The target is the transcription repressor NadR.

Target sequence: MNVNERRLAILQLIKESTTPINGNQLAQQYDVSRQIIVSDIAQLRADNHPIKATKQGYIFQKIGEQGEKYKRTITVRHTSERMLEELKIIVENGAMIDNVSVNHPIYGKISVELMLRSVEECYDFSNDMEEDNGRMLAELTYGIHDHVISAKSEKILDNAVNELRQEGFMYEV

Starting minibinder sequence: MTIKEILKKMVKDFKKEGYKELLEEVEEVLEMVIEGEENGADNEDYIYEKAFFGAVFFINRFSAQLEYDKRNNQ

In silico complex, binder last:
């Protein structure tokens, strides 16, 4: 099996899977090193295949639409036990959570992309952070933090923000 | 600044202040990021998410330790 044939097979396997595919599993299945699998995934991503590397393995993240047209930065503050509720409100209204960021006077803006679009992705994110270290999660929620959220329409963003406000998440001075 | 650049700055700042335990924690997270980037780990996106939460935690702990030290060194 040549390199191109292997890469297409890996792509098809990831596209058809309903669960994440572990990289060691791919290495064993195709009788190649783990490093070769990493190189294969890197090339597939360079060819614009939307493969996300999660803690549990590779998934095919179908973003079937052009990036969402409307974006809004929101500022929130809430307790750590309410984080999942916040994230669910946003995605259940039809918005995507692009990132999370905090601003610090010494270190500036500290940000990470999340690209959470579904309730399942929100659960996975929340559980992963709790499993690794709940104290780190609690520190985020002590402070004010920002999200960029995006949607197909301003109405979706308005509805998400209105619900966040009703439930006490919005920080508005 | 990237998350890696932020972590590197924290290492310098924490070392300068002599906060040994906090320094060890931030160095461990920075090493995780460096190794993940160099090896192309299949959990790359998770590595950056974990580093973000770690950085926020380290910033808050560092700020608290500085404030405590200032009050007790009057």
């Amino acid at each position: 099996m040549n390199v191109n044939e292997r890469r297409l097979a890996i792509l098809q396997l990831i596209k058809e899977s309903t669960t994440p595919i572990n990289g060691n599993q791919l290495a064993q299945q195709y009788d190649v090193s783990r490093q070769i699998i990493v190189s294969d995934i890197a090339q597939l991503r360079a060819d614009n295949h939307p493969i996300k590397a999660t803690k549990q393995g590779y998934i095919f993240q179908k973003i079937g639409e052009q990036g969402e047209k409307y974006k809004r930065t929101i500022t929130v503050r809430h307790t750590s036990e309410r984080m999942l509720e916040e994230l669910k409100i946003i995605v259940e209204n039809g918005a995507m959570i692009d990132n999370v960021s905090v601003n610090h006077p010494i270190y500036g803006k500290i940000s990470v992309e999340l690209m959470l679009r579904s309730v399942e992705e929100c659960y996975d994110f929340s559980n992963d952070m709790e499993e690794d270290n709940g104290r780190m999660l609690a520190e985020l929620t002590y402070g004010i933090h920002d999200h960029v959220i995006s949607a197909k329409s301003e109405k979706i963003l308005d509805n998400a923000v209105n619900e966040l406000r009703q439930e006490g998440f919005m920080y508005e001075v | 600044m990237t998350i890696k650049e932020i972590l590197k700055k924290m290492v310098k700042d924490f070392k300068k202040e002599g906060y040994k335990e906090l320094l060890e924690e931030v160095e461990e997270v920075l090493e995780m990021v460096i190794e993940g980037e160099e090896n192309g780990a299949d959990n790359e996106d998770y590595i950056y998410e974990k580093a973000f939460f770690g950085a926020v935690f380290f910033i808050n702990r560092f700020s608290a330790q500085l404030e405590y030290d200032k009050r007790n060194n009057q």

Every structure and binding outcome described here is a computational prediction, and none has been measured.

The first mutant carries V11K, in helix 1 of the binder, where the valine has no stable contact with the target. The replacement is predicted to strengthen binding greatly and becomes the baseline. The lysine has no lasting partner either, but the binder's loop gains some: the G40 backbone hydrogen-bonds to target R34, and D42 rests against target G23 and G57. The effect is presumably indirect, and the contacts do not reveal how it arises.

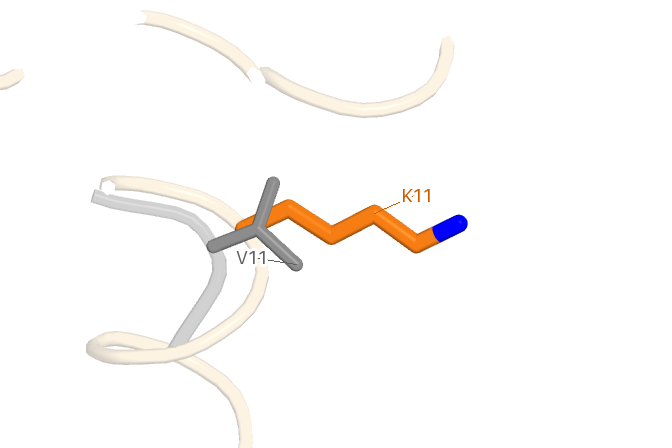
V11K, with the old side chain gray and the new one orange; target residues, blue in close-ups, are too distant to appear here. Throughout, dashed lines are the polar contacts of just the one model drawn; the discussion ignores those that don't recur across predictions.

D45E lengthens an acidic side chain in binder helix 3. The aspartate forms a salt bridge with target R45, touches K52 and A53, and hydrogen-bonds to the A53 backbone. This mutant is predicted to bind worse and is set aside. The glutamate lies against target T54, neighboring binder E44 takes over the salt bridge, and the recently gained loop contacts disappear. Since charge is conserved, the shorter reach of aspartate seems to matter.

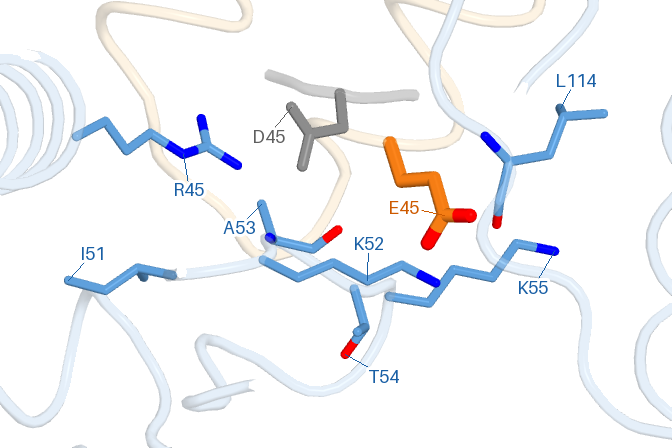
D45E beside target R45, K52, A53 and T54.

E49V+I59A+S63E alters helix 3 more widely. Binder E49 pairs with target K52 while lying against L114, F125 and M129; binder I59 touches target H104, Y107 and I110; and binder S63 hydrogen-bonds to H104. The combination is predicted to be beneficial and is carried forward. V49 gives up the salt bridge and adds target V112 to its nonpolar neighbors, A59 makes a backbone hydrogen bond to H104, and E63 keeps the H104 bond while reaching target I106. Removing a charge from a hydrophobic patch plausibly helps, though this mutant alone cannot apportion the credit.

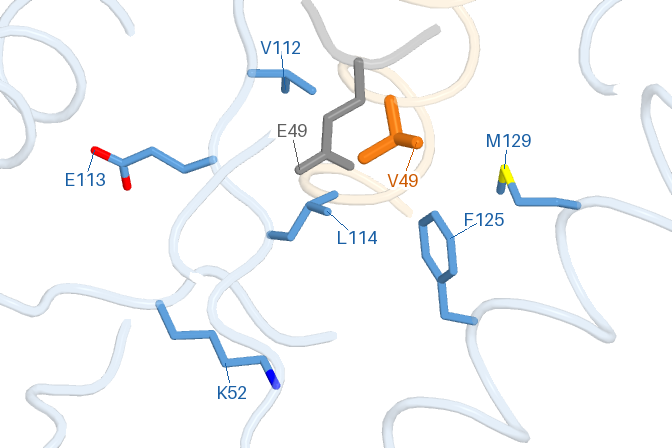
E49V among target K52, V112, L114, F125 and M129.

In E44M, the binder exchanges a glutamate that only grazes target A53. By the model, the mutant is more likely to bind, and it becomes the baseline. Methionine also just brushes A53, so its own contacts do not explain the gain. It may help position the adjoining loop, where binder G40 and D42 recover contacts with target R34 and G23 that lapsed in the previous mutant.

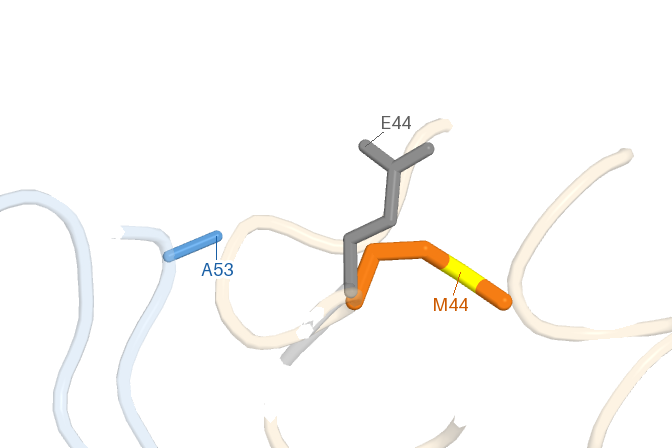
E44M near target A53, with the old binder superimposed on the new pose.

F52A removes a binder ring that spreads across target V100, S101, I110, S111, V112 and L140. Binding is predicted to strengthen, and the alanine joins the baseline. It touches only V112, but binder V49 now meets target L114, binder V56 reaches L140, and binder Y46 hydrogen-bonds to the backbone of target D128. A small residue here may let the rest of the helix settle more snugly.

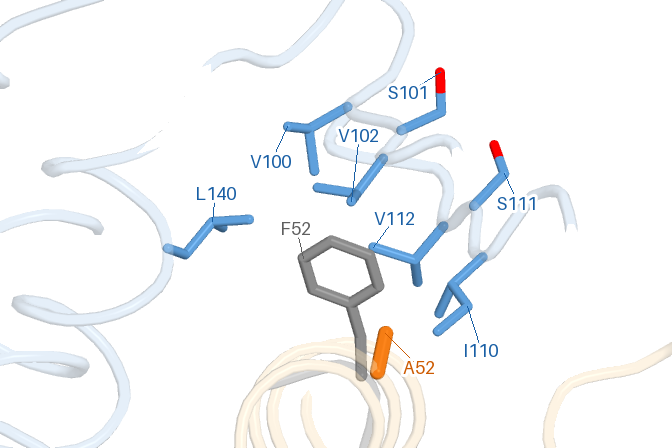
F52A facing target V100, I110, V112 and L140.

D42E adds a methylene to a binder loop residue that nestles against target N22, G23, G57 and Y58 and hydrogen-bonds to the G23 backbone. The replacement is predicted to be strongly deleterious and is not kept. Glutamate retains G23 and bonds to N22, but leaves G57 and Y58, while binder D45 and Y46 lose their backbone pairing with target A53. The extra length probably displaces the start of helix 3.

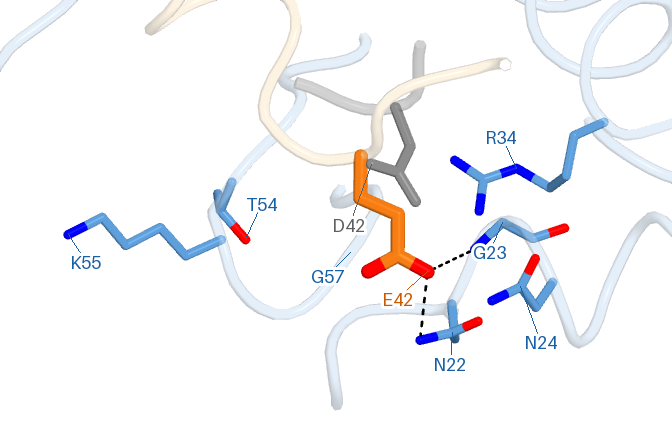
D42E with target N22, G23 and G57.

V49E restores the binder's original glutamate in place of a valine that contacts target V112, L114 and M129. The mutant is predicted to bind much worse, so valine stays. The glutamate abandons the hydrophobic patch for a salt bridge with target R45, and the binder shifts its pose. This isolated reversal supports a nonpolar residue at position 49: a new ion pair apparently cannot make up for disturbed packing.

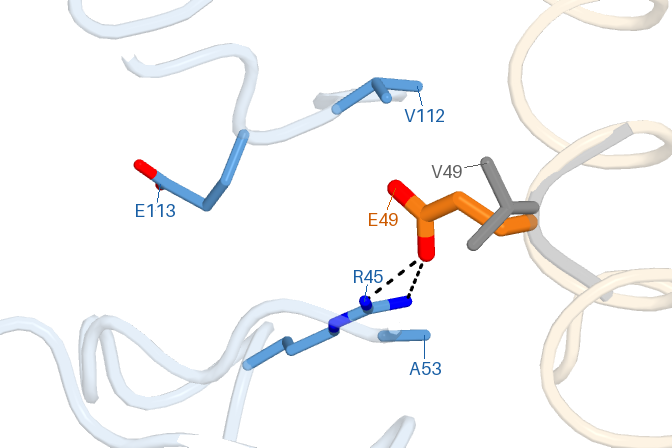
V49E near target R45, A53 and V112, with the old binder overlaid on the new pose.

F57S puts a small polar group where the binder's phenylalanine lies against target R135, M136 and E139. It is predicted to weaken binding, and the baseline stands. Serine still touches M136 and hydrogen-bonds to E139, but loses R135. The ring likely covers the methionine and the aliphatic stems of its charged neighbors in a way that serine cannot.

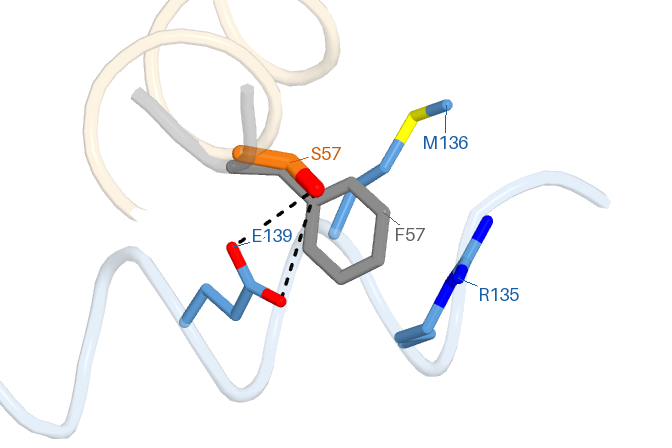
F57S alongside target R135, M136 and E139.

A59L+F62E+E63Y changes the stretch of the binder facing the target loop that bears H104, I106 and Y107. A59 touches H104 and Y107, F62 lies on I106 and Y107, and E63 bonds to H104 and touches I106. The model makes this mutant far less likely to bind, and it is dropped. No reliable pose emerges, so new contacts cannot be assigned. Crowding at position 59 or a charge replacing the ring at 62 could contribute, but neither is tested alone.

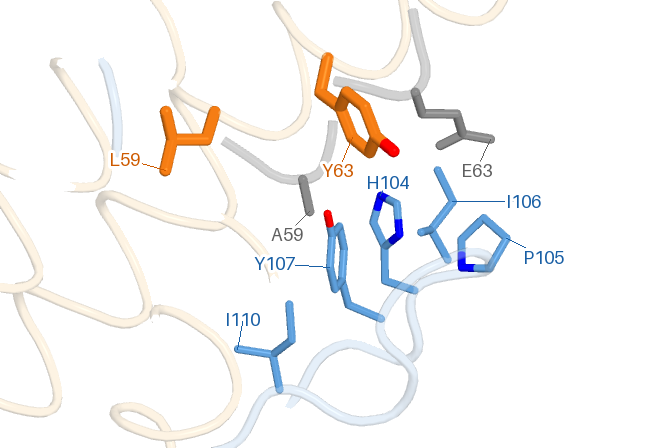
E63Y and A59L near target H104, I106 and Y107, with the mutant placed on the earlier design's pose.

In I3F+N60H+E63I, the outgoing binder residues are I3, which skims target I110; N60, which hydrogen-bonds to target H104 and E139; and E63, another partner of H104. Predicted binding weakens sharply, and none of the replacements is retained. Here too, the binder cannot be placed with confidence. Disrupting the polar contacts around H104 is one possible cause, although the individual effects cannot be separated.

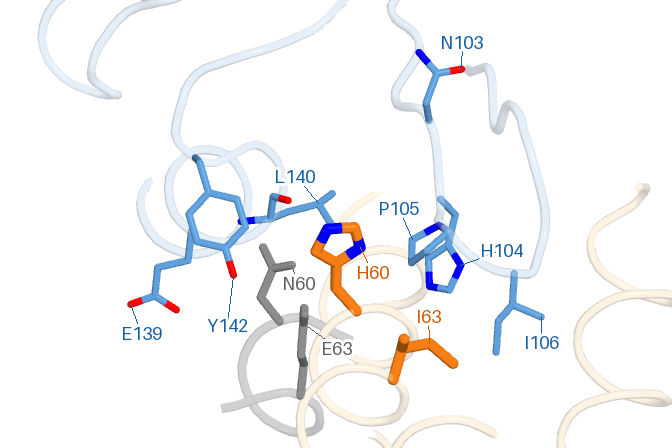
N60H and E63I with target H104, I106 and E139.

E63T alone shortens the binder side chain that bonds to target H104 and rests on H104 and I106. The replacement is predicted to be roughly neutral, and the baseline keeps glutamate. Threonine preserves the hydrogen bond without the packing, suggesting that neither length nor negative charge is essential here.

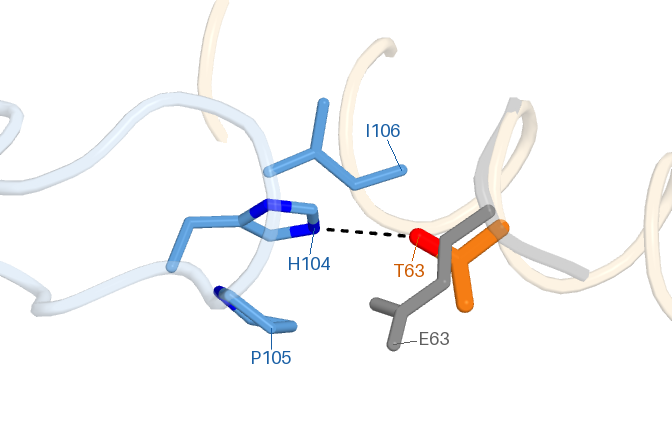
E63T next to target H104, P105 and I106.

F57Y adds a hydroxyl to the binder ring seated against target R135, M136 and E139. A large loss of binding is predicted, and phenylalanine remains. Tyrosine hydrogen-bonds to R135 but leaves M136, and distant binder D42 loses its hold on target G23 and G57. As with serine, a new hydrogen bond accompanies a poorer result, so this site seems to prefer a wholly nonpolar side chain.

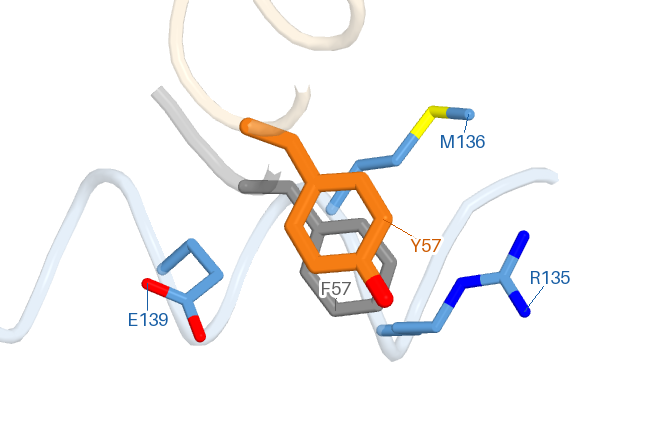
F57Y against target R135, M136 and E139.

Y46H replaces a binder tyrosine that spans two parts of the target: it pairs backbone to backbone with A53 and touches K55, while also hydrogen-bonding to D132 and the D128 backbone. The mutant is predicted to bind far worse and is discarded. Histidine keeps contact with D128 and D132 but loses A53 and K55, and binder D42 sheds much of its packing. The smaller ring is probably unable to bridge both regions.

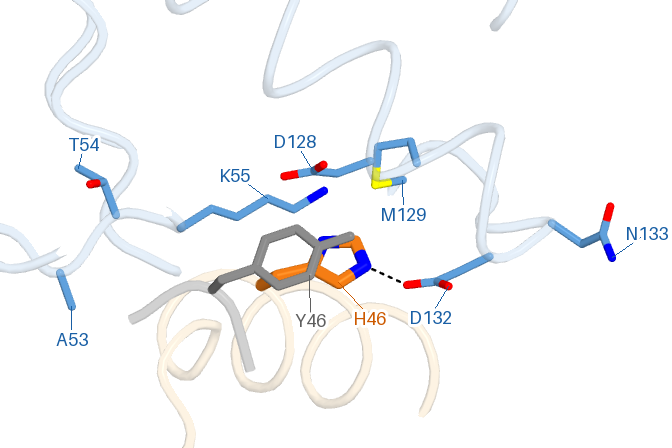
Y46H amid target A53, K55, D128 and D132.

A52Y+F53Y+V56T introduces hydroxyls along the binder's nonpolar face. There A52 touches target V112, F53 contacts target M129, L137 and L140, and V56 meets target V102, I110 and L140. Together the replacements are predicted to be highly deleterious, leaving the baseline unchanged. Y52 recovers most contacts of the original phenylalanine and Y53 adds target F125, but T56 retains only V102, and binder D42 loses packing. Added bulk, buried polarity or both may be responsible.

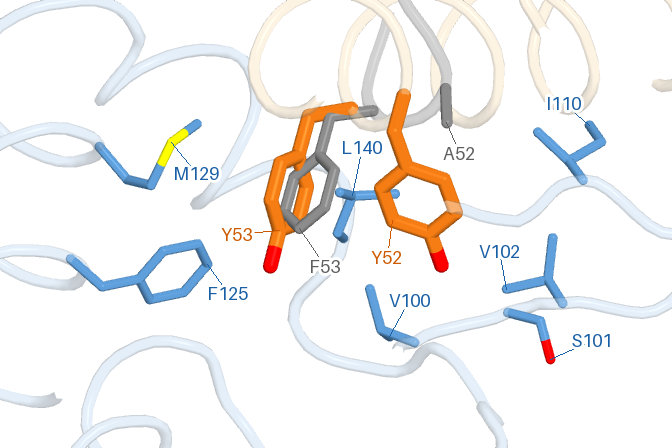
F53Y and A52Y among target V100, I110, F125, M129 and L140.

D45Y substitutes an aromatic ring for the binder aspartate that pairs with target R45, hydrogen-bonds to the A53 backbone and touches M115. It is predicted to weaken binding severely and is not adopted. Tyrosine lies instead against target T54, K55 and L114, bonding to the L114 backbone. Taken with D45E, this suggests that the site needs both the charge and the compactness of aspartate.

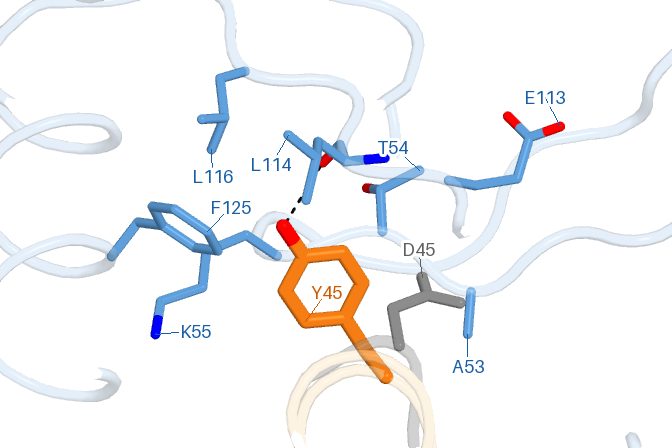
D45Y near target A53, T54, K55 and L114.

D42S+F53Y+V56L involves both the binder's loop, where D42 contacts target N22, G23, G57 and Y58, and its helix 3, where F53 and V56 share target L140 within the hydrophobic patch. This mutant is much less likely to bind, by the model, and is rejected. Serine has no persistent partner, Y53 trades target M129 for R135 and M136, and L56 adds target L137. Binder D45 also loses its backbone pairing with target A53. A released loop and a crowded helix are both plausible causes.

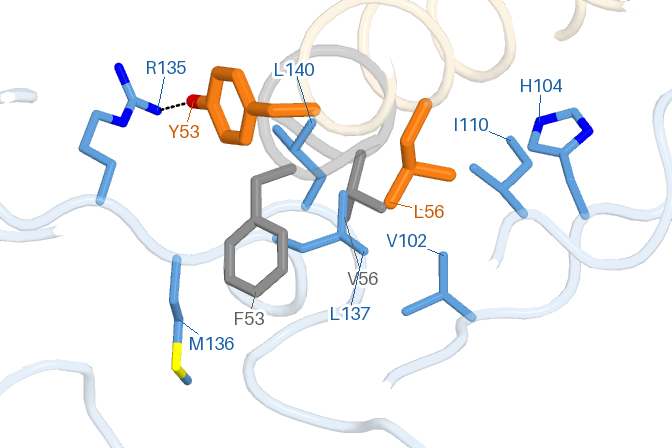
F53Y and V56L with target V102, I110, M136, L137 and L140.

V56A trims the binder valine that sits among target V102, I110 and L140. Much weaker binding is predicted, and valine is retained. Alanine scarcely reaches V102 and I110 and loses L140, while binder D42 and D45 also give up contacts. Unlike the ring at position 52, this side chain appears to supply bulk that seats the helix.

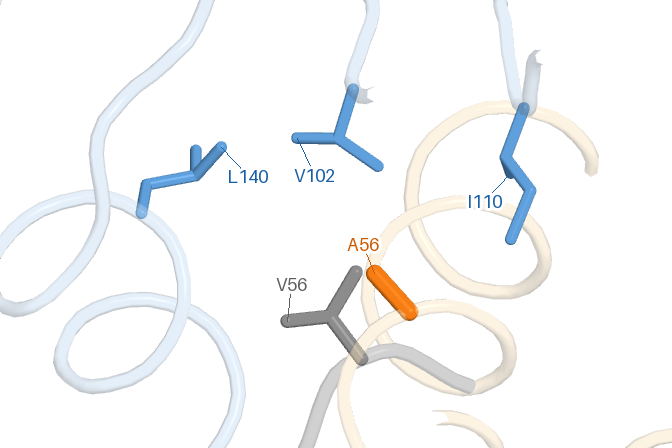
V56A facing target V102, I110 and L140.

The best design overall carries V11K+E44M+E49V+F52A+I59A+S63E. Its interface is modelled with confidence, and it is predicted to bind far better than the start.

Final sequence: MTIKEILKKMKKDFKKEGYKELLEEVEEVLEMVIEGEENGADNMDYIYVKAAFGAVFFANRFEAQLEYDKRNNQ

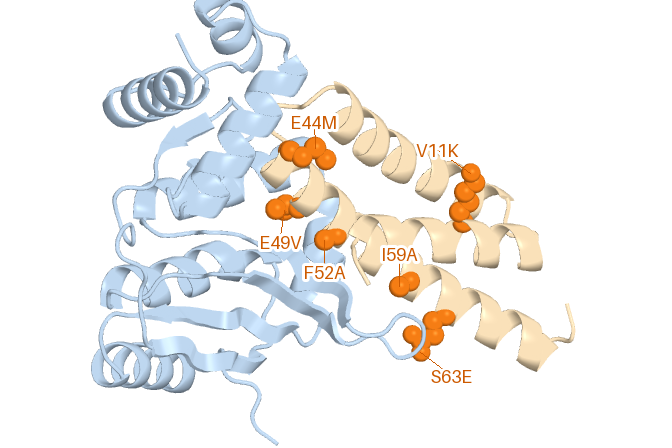
The final complex, with the target pale blue, the binder pale orange and the side chains that differ from the start as orange spheres.

Against NadR, the predictions favor a binder whose helix 3 presents a closely fitted nonpolar face: valine at 49 and 56, a small residue at 52, and phenylalanine at 57. Binder F53 lies on the same face, though it is varied only in combination. At one end, the model prefers short aspartates at 42 and 45, engaging target G23, R45 and A53, and a tyrosine at 46 linking target A53 to D132. At the other, binder A59, N60, F62 and a hydrogen-bonding residue at 63 meet the target loop from H104 to Y107, with helix 1 also contacting Y107. Binder K11 and M44 appear to help indirectly. The predictions disfavor a negative charge at 49, aromatic bulk at 52, hydroxyls at 57, longer side chains at 42 or 45, and smaller ones at 46 or 56, even where the replacement makes a new contact of its own.